A binder for this site on the bacterial ribonuclease VapC has to satisfy two kinds of chemistry side by side. The largely helical surface offers a nonpolar patch of leucine, isoleucine, alanine and glycine, bordered by arginines and glutamates. The binder, here a nanobody, must cover the patch without stranding those charges away from water or a partner.

Target sequence: MTLPVALDTNLLVRLLTNDDPEQARRVADLIDDSSACFVPITVVLELEWVLRGAYQLPREAIIRAFRGLNAIRQLHLEQEEQVLQALEAYAKGLDFADALHLLRSEGCAALVSFDRAFVRKAGELALTPAVQQL

Starting nanobody sequence: EVQLVESGGGLVQAGGSLRLSCAASGFTFSDYIMDWYRQAPGKQRVVVASISNYGSTYYSNSVKGRFTISRDNAKNTVYLQMNSLKPEDTAVYYCAAWTIGNVGDGNPYWGQGTQVTVSS

Nothing here has been assayed: all structures and effects on binding are computed predictions. Residues are numbered sequentially along each chain, not by an antibody scheme. Each trial alters the running best, initially the starting nanobody, within its complementarity-determining regions (CDRs).

## Trial 1: Positions 98, 100 and 101

The substitutions p.Trp98Phe, p.Ile100Leu and p.Gly101Leu all fall in CDR3. Trp98 lies against the target's Arg64, Arg67 and Gly68, Ile100 meets its Leu16, Gly68 and Leu69, and Gly101 grazes its Leu15, Leu16 and Asn18. The variant ranks far worse. It has no reliable placement on the target, and this trial alone cannot apportion the blame.

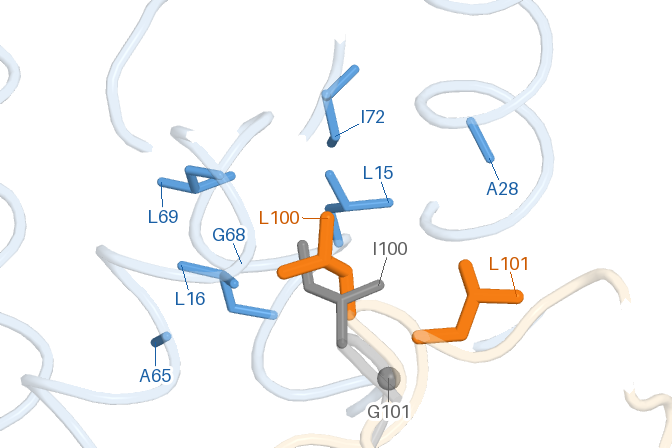
Binder substitutions p.Ile100Leu and p.Gly101Leu, with old side chains in gray, new ones in orange, and target residues including Leu16, Gly68 and Leu69 in blue. Dashes in these pictures mark polar contacts in a single prediction; the description keeps to bonds found in a majority of the models.

## Trial 2: Positions 54, 100 and 104

Here p.Ile100Leu is combined with p.Tyr54Glu in CDR2 and p.Gly104Ala in CDR3. Ile100 sits on the nonpolar patch, Tyr54 has no consistent partner, and Gly104 only brushes target Leu16 and Leu57. The design is predicted to bind better and becomes the running best.

Leu100 now contacts target Leu16, Ala65, Gly68 and Ile72, Ala104 rests on target Thr17 and Leu57, and Glu54 just reaches target Arg73. Binder Ser56 also gains contact with target Ala71. The added methyl group and the acid near an arginine may both help, but neither is tested alone.

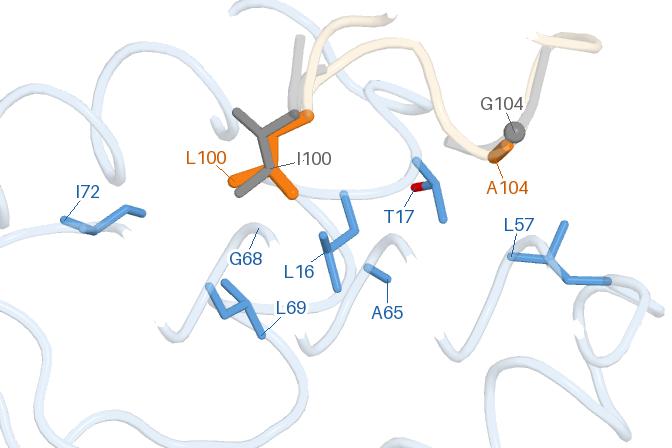
Substitutions p.Ile100Leu and p.Gly104Ala among target Leu16, Thr17, Leu57 and Ile72.

## Trial 3: Position 101

The substitution p.Gly101Leu adds a side chain where glycine skims the target from Leu15 to Asn18. It is predicted to be tolerated, with no real gain, and is not kept. The leucine makes only glancing contact with target Leu15, so it probably buries little surface.

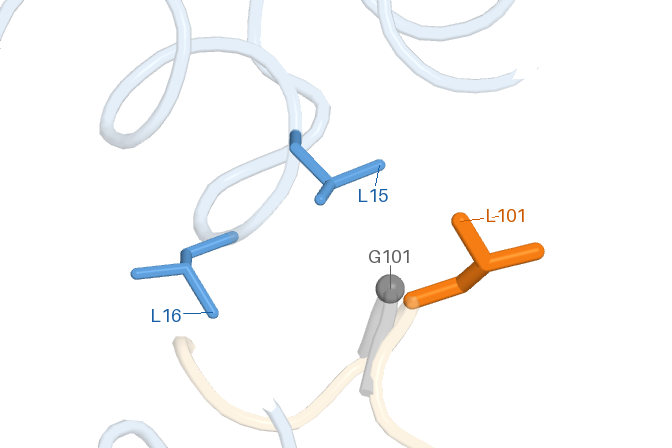
Substitution p.Gly101Leu beside target Leu15 and Leu16.

## Trial 4: Positions 52, 58 and 105

This trial joins p.Ser52Ile and p.Tyr58Asn in CDR2 with p.Asp105Leu in CDR3. Ser52 and Asp105 lightly touch target Ala71 and Thr17, respectively, while Tyr58 leans on target Arg67 and hydrogen-bonds to target Glu88. The modelled interface deteriorates severely, and no dependable pose remains. Losing the tyrosine is a plausible cause, although the other substitutions may contribute.

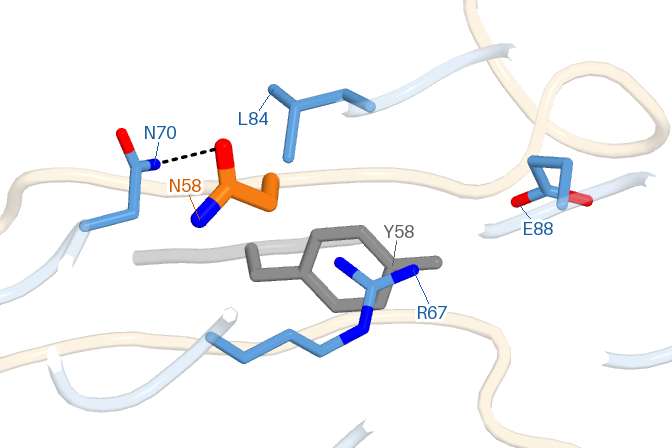
Substitution p.Tyr58Asn with target Arg67, Asn70, Leu84 and Glu88.

## Trial 5: Position 58

With p.Tyr58Thr, the residue that contacts target Arg67 and Glu88 changes alone. The variant is predicted to bind far worse and cannot be positioned with confidence. Threonine retains a hydroxyl group, but it probably lacks the reach and the flat face that let an aromatic ring lie against arginine.

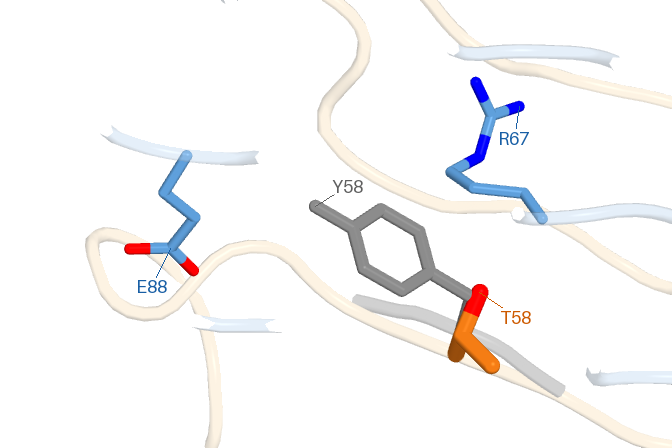
Substitution p.Tyr58Thr near target Arg67 and Glu88.

## Trial 6: Position 104

The substitution p.Ala104Tyr puts a phenol ring where a methyl group meets target Thr17 and Leu57. It is predicted to be highly damaging. No credible complex emerges, which suggests that this part of CDR3 has little room for bulk.

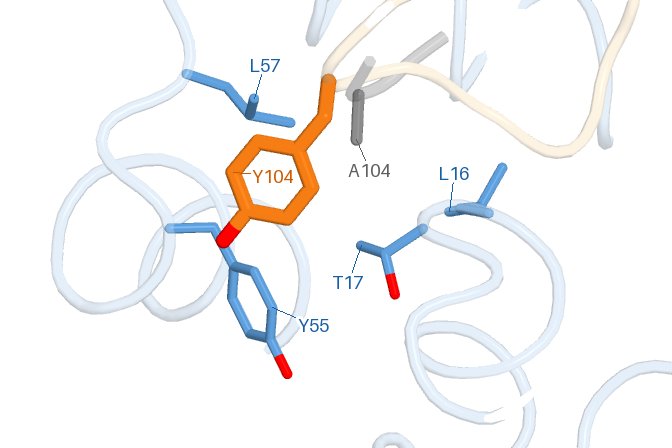
Substitution p.Ala104Tyr with target Leu16, Thr17, Tyr55 and Leu57.

## Trial 7: Position 35

In CDR1, p.Asp35Ser replaces an aspartate that forms a salt bridge with target Arg67. The design ranks far worse, and its binding mode becomes uncertain. A neutral serine presumably leaves the arginine's charge uncompensated as the binder covers it.

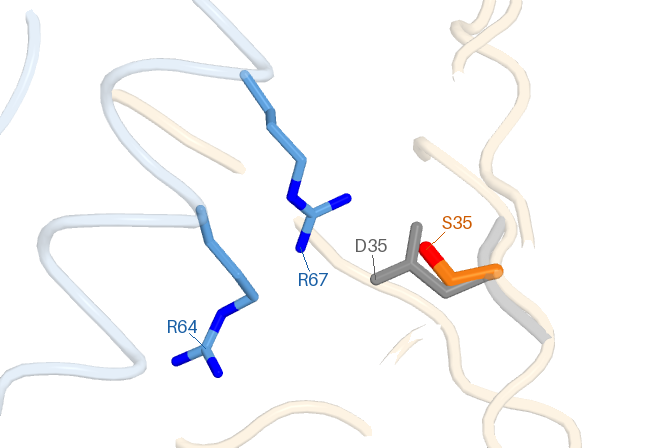
Substitution p.Asp35Ser laid onto the earlier design's pose, with target Arg64 and Arg67.

## Trial 8: Position 100

The substitution p.Leu100Tyr enlarges the side chain that covers target Leu16, Ala65, Gly68 and Ile72. The variant is predicted to bind worse, so leucine stays.

Tyr100 contacts target Leu15, Leu16, Gly68 and Ile72. Binder Val103 gains a backbone-to-backbone hydrogen bond with target Leu16 but loses target Ala61, and binder Ala104 loses its packing against target Leu57. The ring seems to be accommodated at the expense of the loop's fit elsewhere.

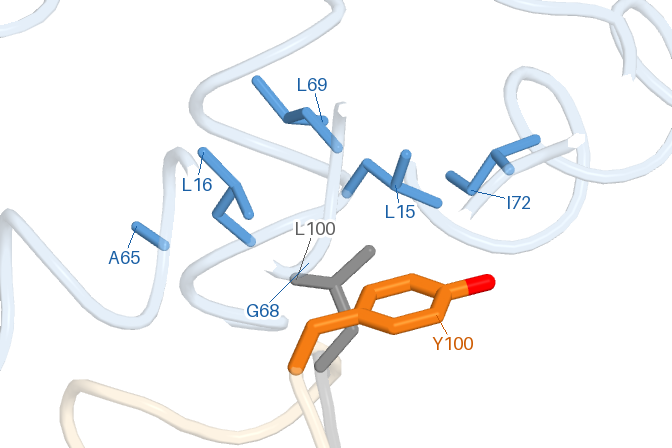
Substitution p.Leu100Tyr among target Leu15, Leu16, Gly68 and Ile72.

## Trial 9: Positions 100, 101 and 105

CDR3 receives p.Leu100Lys, p.Gly101Tyr and p.Asp105His together. Leu100 occupies the nonpolar patch, whereas Gly101 and Asp105 make marginal contacts around target Thr17. The combination ranks far worse and yields no trustworthy pose. Burying lysine's charge among nonpolar groups is a likely cost, though its effect is not isolated.

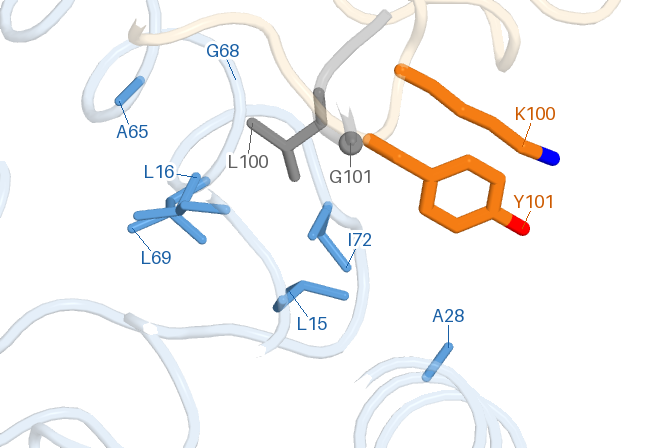
Substitutions p.Leu100Lys and p.Gly101Tyr superimposed on the earlier pose, near target Leu15, Leu16 and Ile72.

## Trial 10: Position 103

The substitution p.Val103Tyr alters a CDR3 residue nestled against target Leu16, Ala61 and Ala65. The modelled interface deteriorates sharply, leaving no well-defined arrangement. The target's alanines allow a close approach to the helix, which a tyrosine would probably obstruct.

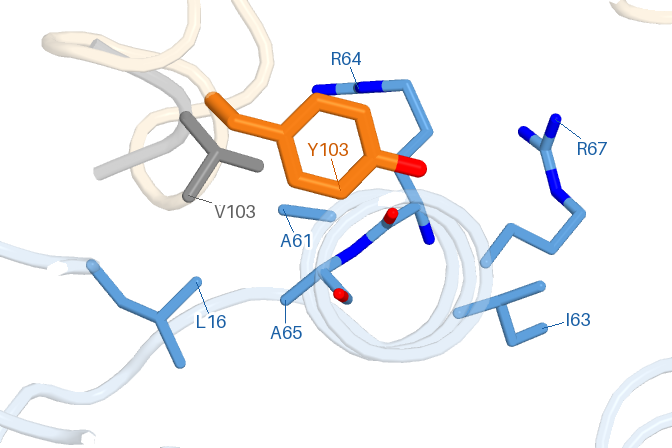
Substitution p.Val103Tyr placed on the earlier pose, with target Leu16, Ala61, Arg64 and Ala65.

## Trial 11: Position 35

With p.Asp35Gln, a longer, neutral amide replaces the salt-bridge partner of target Arg67. This variant is predicted to bind far worse, and no convincing pose is found. Serine and glutamine can both form hydrogen bonds, so their shared result points to a need for the negative charge.

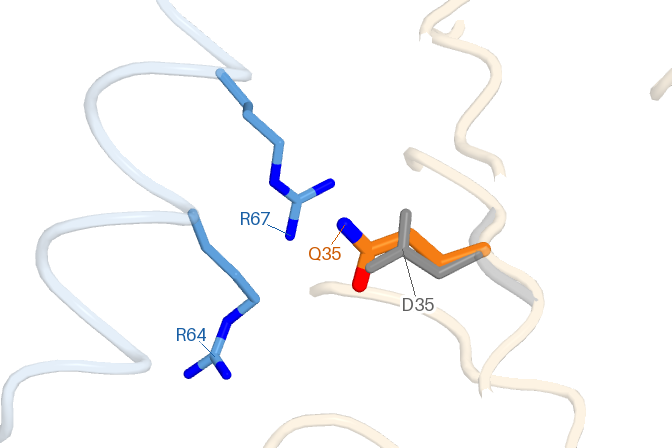
Substitution p.Asp35Gln overlaid on the earlier pose, beside target Arg64 and Arg67.

## Trial 12: Position 108

Near the end of CDR3, p.Pro108Leu replaces a proline that rests against target Arg64. The substitution is predicted to be advantageous and joins the running best.

Leu108 contacts the same arginine, while binder Ala104 loses its close contact with target Leu57. These contacts do not explain the gain. Leucine may fit the arginine's aliphatic stem better, or removing proline may relax the backbone.

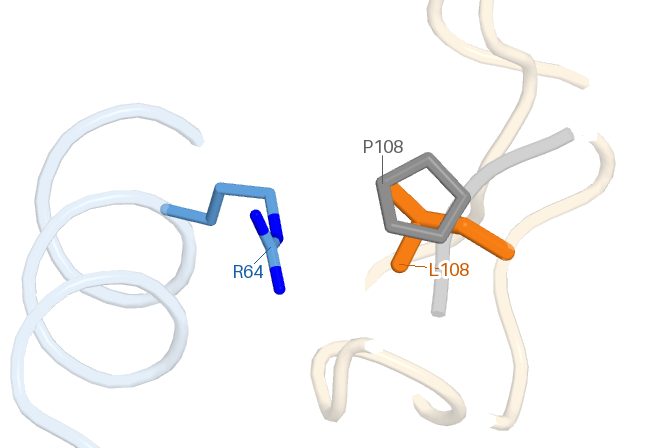
Substitution p.Pro108Leu next to target Arg64.

## Trial 13: Positions 56, 103 and 105

The substitutions are p.Ser56Gly in CDR2 and p.Val103Ile and p.Asp105Ser in CDR3. In the running best, Ser56 contacts target Ala71, and Val103 contacts target Ala61 and Ala65. Target Arg64 has a backbone hydrogen bond from Val103 and a salt bridge with Asp105. The variant ranks worse.

Ile103 lies against target Ala61, Arg64 and Ala65, but the hydrogen bond is gone. Gly56 scarcely reaches target Ala71, and Ser105 has no lasting contact. Any of these losses could account for the decline.

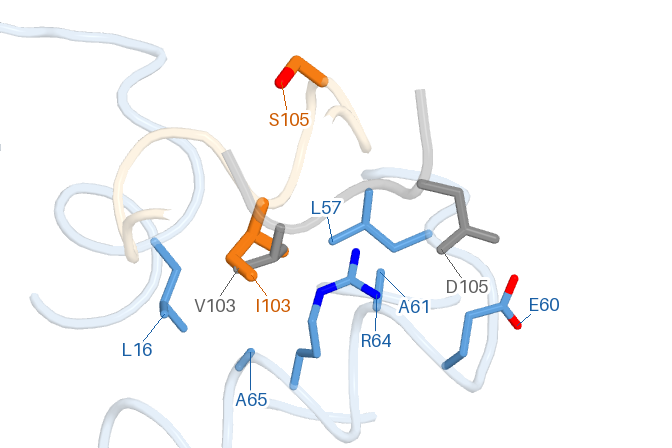
Substitutions p.Val103Ile and p.Asp105Ser with target Glu60, Ala61, Arg64 and Ala65.

## Trial 14: Position 58

The substitution p.Tyr58Trp exchanges the ring that contacts target Arg67 and Glu88 for a larger one. The design ranks about the same, and tyrosine is retained.

Trp58 still lies against target Arg67 but has no hydrogen bond to Glu88, and binder Asp105 comes near the like charge of target Glu60. Taken with the threonine result, this suggests that the aromatic surface matters more than the hydrogen bond.

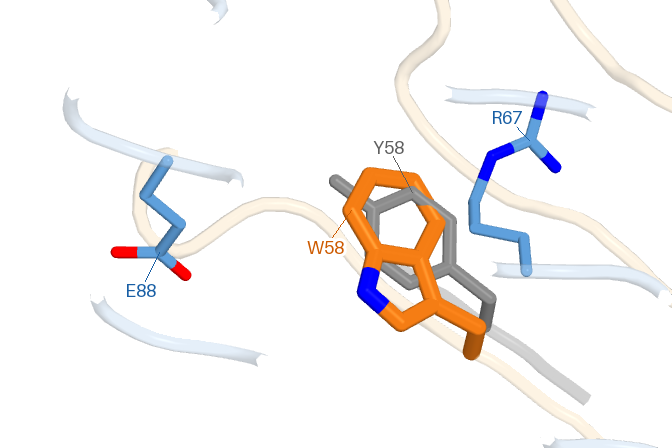
Substitution p.Tyr58Trp beside target Arg67 and Glu88.

## Trial 15: Position 98

Now p.Trp98Phe is made alone, at a residue whose partner in the running best is target Arg64. The substitution is predicted to be severely damaging.

Phe98 keeps that contact, binder Tyr58 gains target Leu84, and binder Asn61 gains packing and a backbone hydrogen bond with target Glu88. The contacts therefore do not account for the loss. The larger indole may support the shape of CDR3, and its removal could also explain Trial 1.

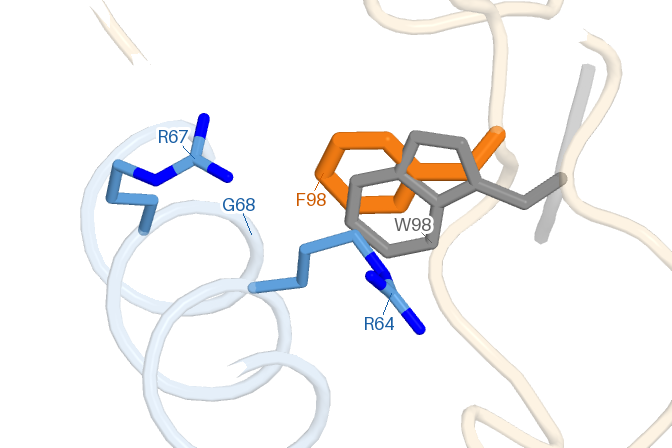
Substitution p.Trp98Phe with target Arg64, Arg67 and Gly68.

## Trial 16: Position 100

The substitution p.Leu100Ile restores the starting residue where leucine now contacts target Gly68 and Ile72. The modelled interface improves, giving a new running best.

Ile100 keeps both contacts and adds target Leu15, Leu16 and Leu69. The two residues are isomers, so the position of the branch probably determines the fit. Trial 2 may thus have improved despite its leucine, although the surrounding sequence has since changed.

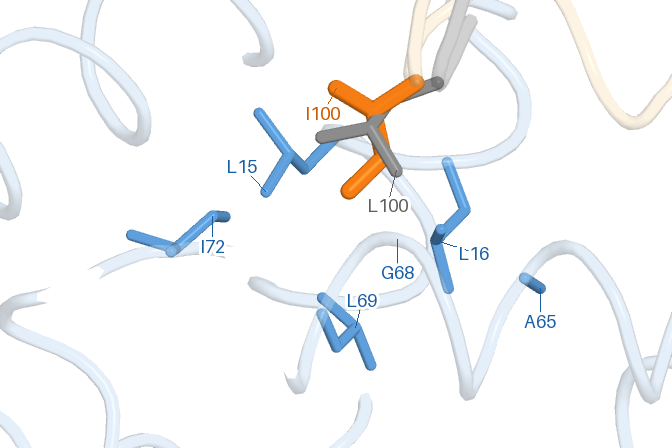
Substitution p.Leu100Ile among target Leu15, Leu16, Gly68, Leu69 and Ile72.

## Trial 17: Positions 35, 101 and 104

This trial combines p.Asp35Phe, p.Gly101Lys and p.Ala104Val. Asp35 pairs with target Arg67, Gly101 skirts target Leu15 to Asn18, and Ala104 lightly touches target Leu57. The variant is predicted to bind far worse, with no secure placement, and is discarded. In light of the serine and glutamine variants, losing Asp35 is probably enough, while the other substitutions' effects remain unresolved.

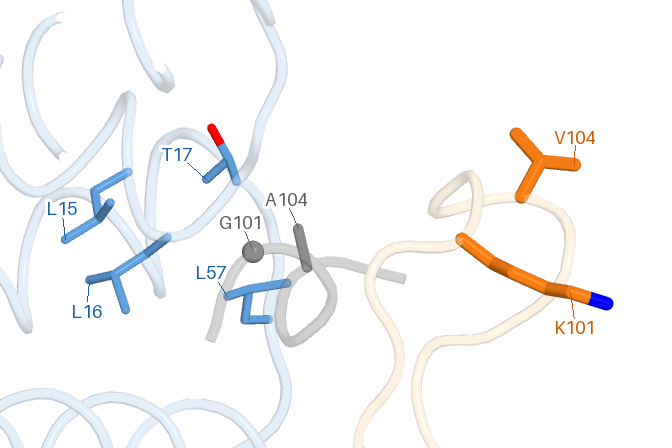
Substitutions p.Ala104Val and p.Gly101Lys set on the earlier pose, with target Leu15, Leu16, Thr17 and Leu57.

## The resulting design

The best design overall comes from Trial 16 and differs from the start by p.Tyr54Glu, p.Gly104Ala and p.Pro108Leu. It ranks far better than the starting nanobody, and its interface is predicted with moderate confidence.

Final nanobody sequence: EVQLVESGGGLVQAGGSLRLSCAASGFTFSDYIMDWYRQAPGKQRVVVASISNEGSTYYSNSVKGRFTISRDNAKNTVYLQMNSLKPEDTAVYYCAAWTIGNVADGNLYWGQGTQVTVSS

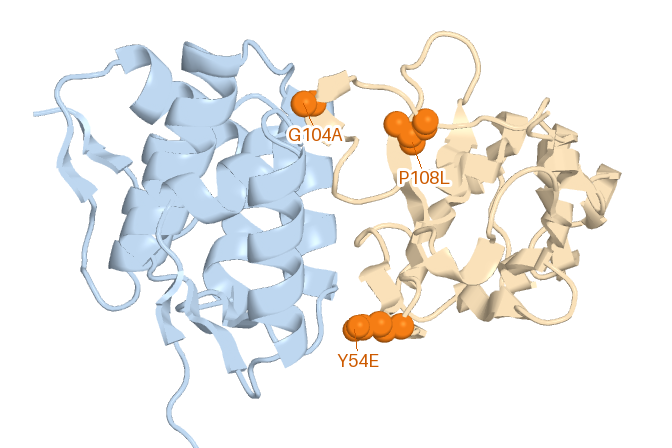
The whole final complex, with the target in pale blue, the binder in pale orange, and side chains that differ from the start as orange spheres.

## What the predictions favor

The predictions favor a binder that surrounds target Arg67 with an aspartate at position 35 and an aromatic ring, tyrosine or tryptophan, at 58. Binder Val47 adds framework packing there, and Ser50 adds a hydrogen bond. Nearby, binder Glu54 and Ser56 hydrogen-bond to the backbone of target Arg73 and Ala71, respectively. Against target Arg64, the preferred binder residues are tryptophan at 98 and leucine at 108.

On and around the nonpolar patch, the predictions favor compact aliphatic side chains: isoleucine at binder position 100, valine at 103 and alanine at 104. Leucine at 101 offers nothing over glycine. The changes to avoid are neutralizing position 35, removing the ring at 58, shrinking Trp98 to phenylalanine, introducing tyrosine at 100, 103 or 104 and, less certainly, placing a charge at 100.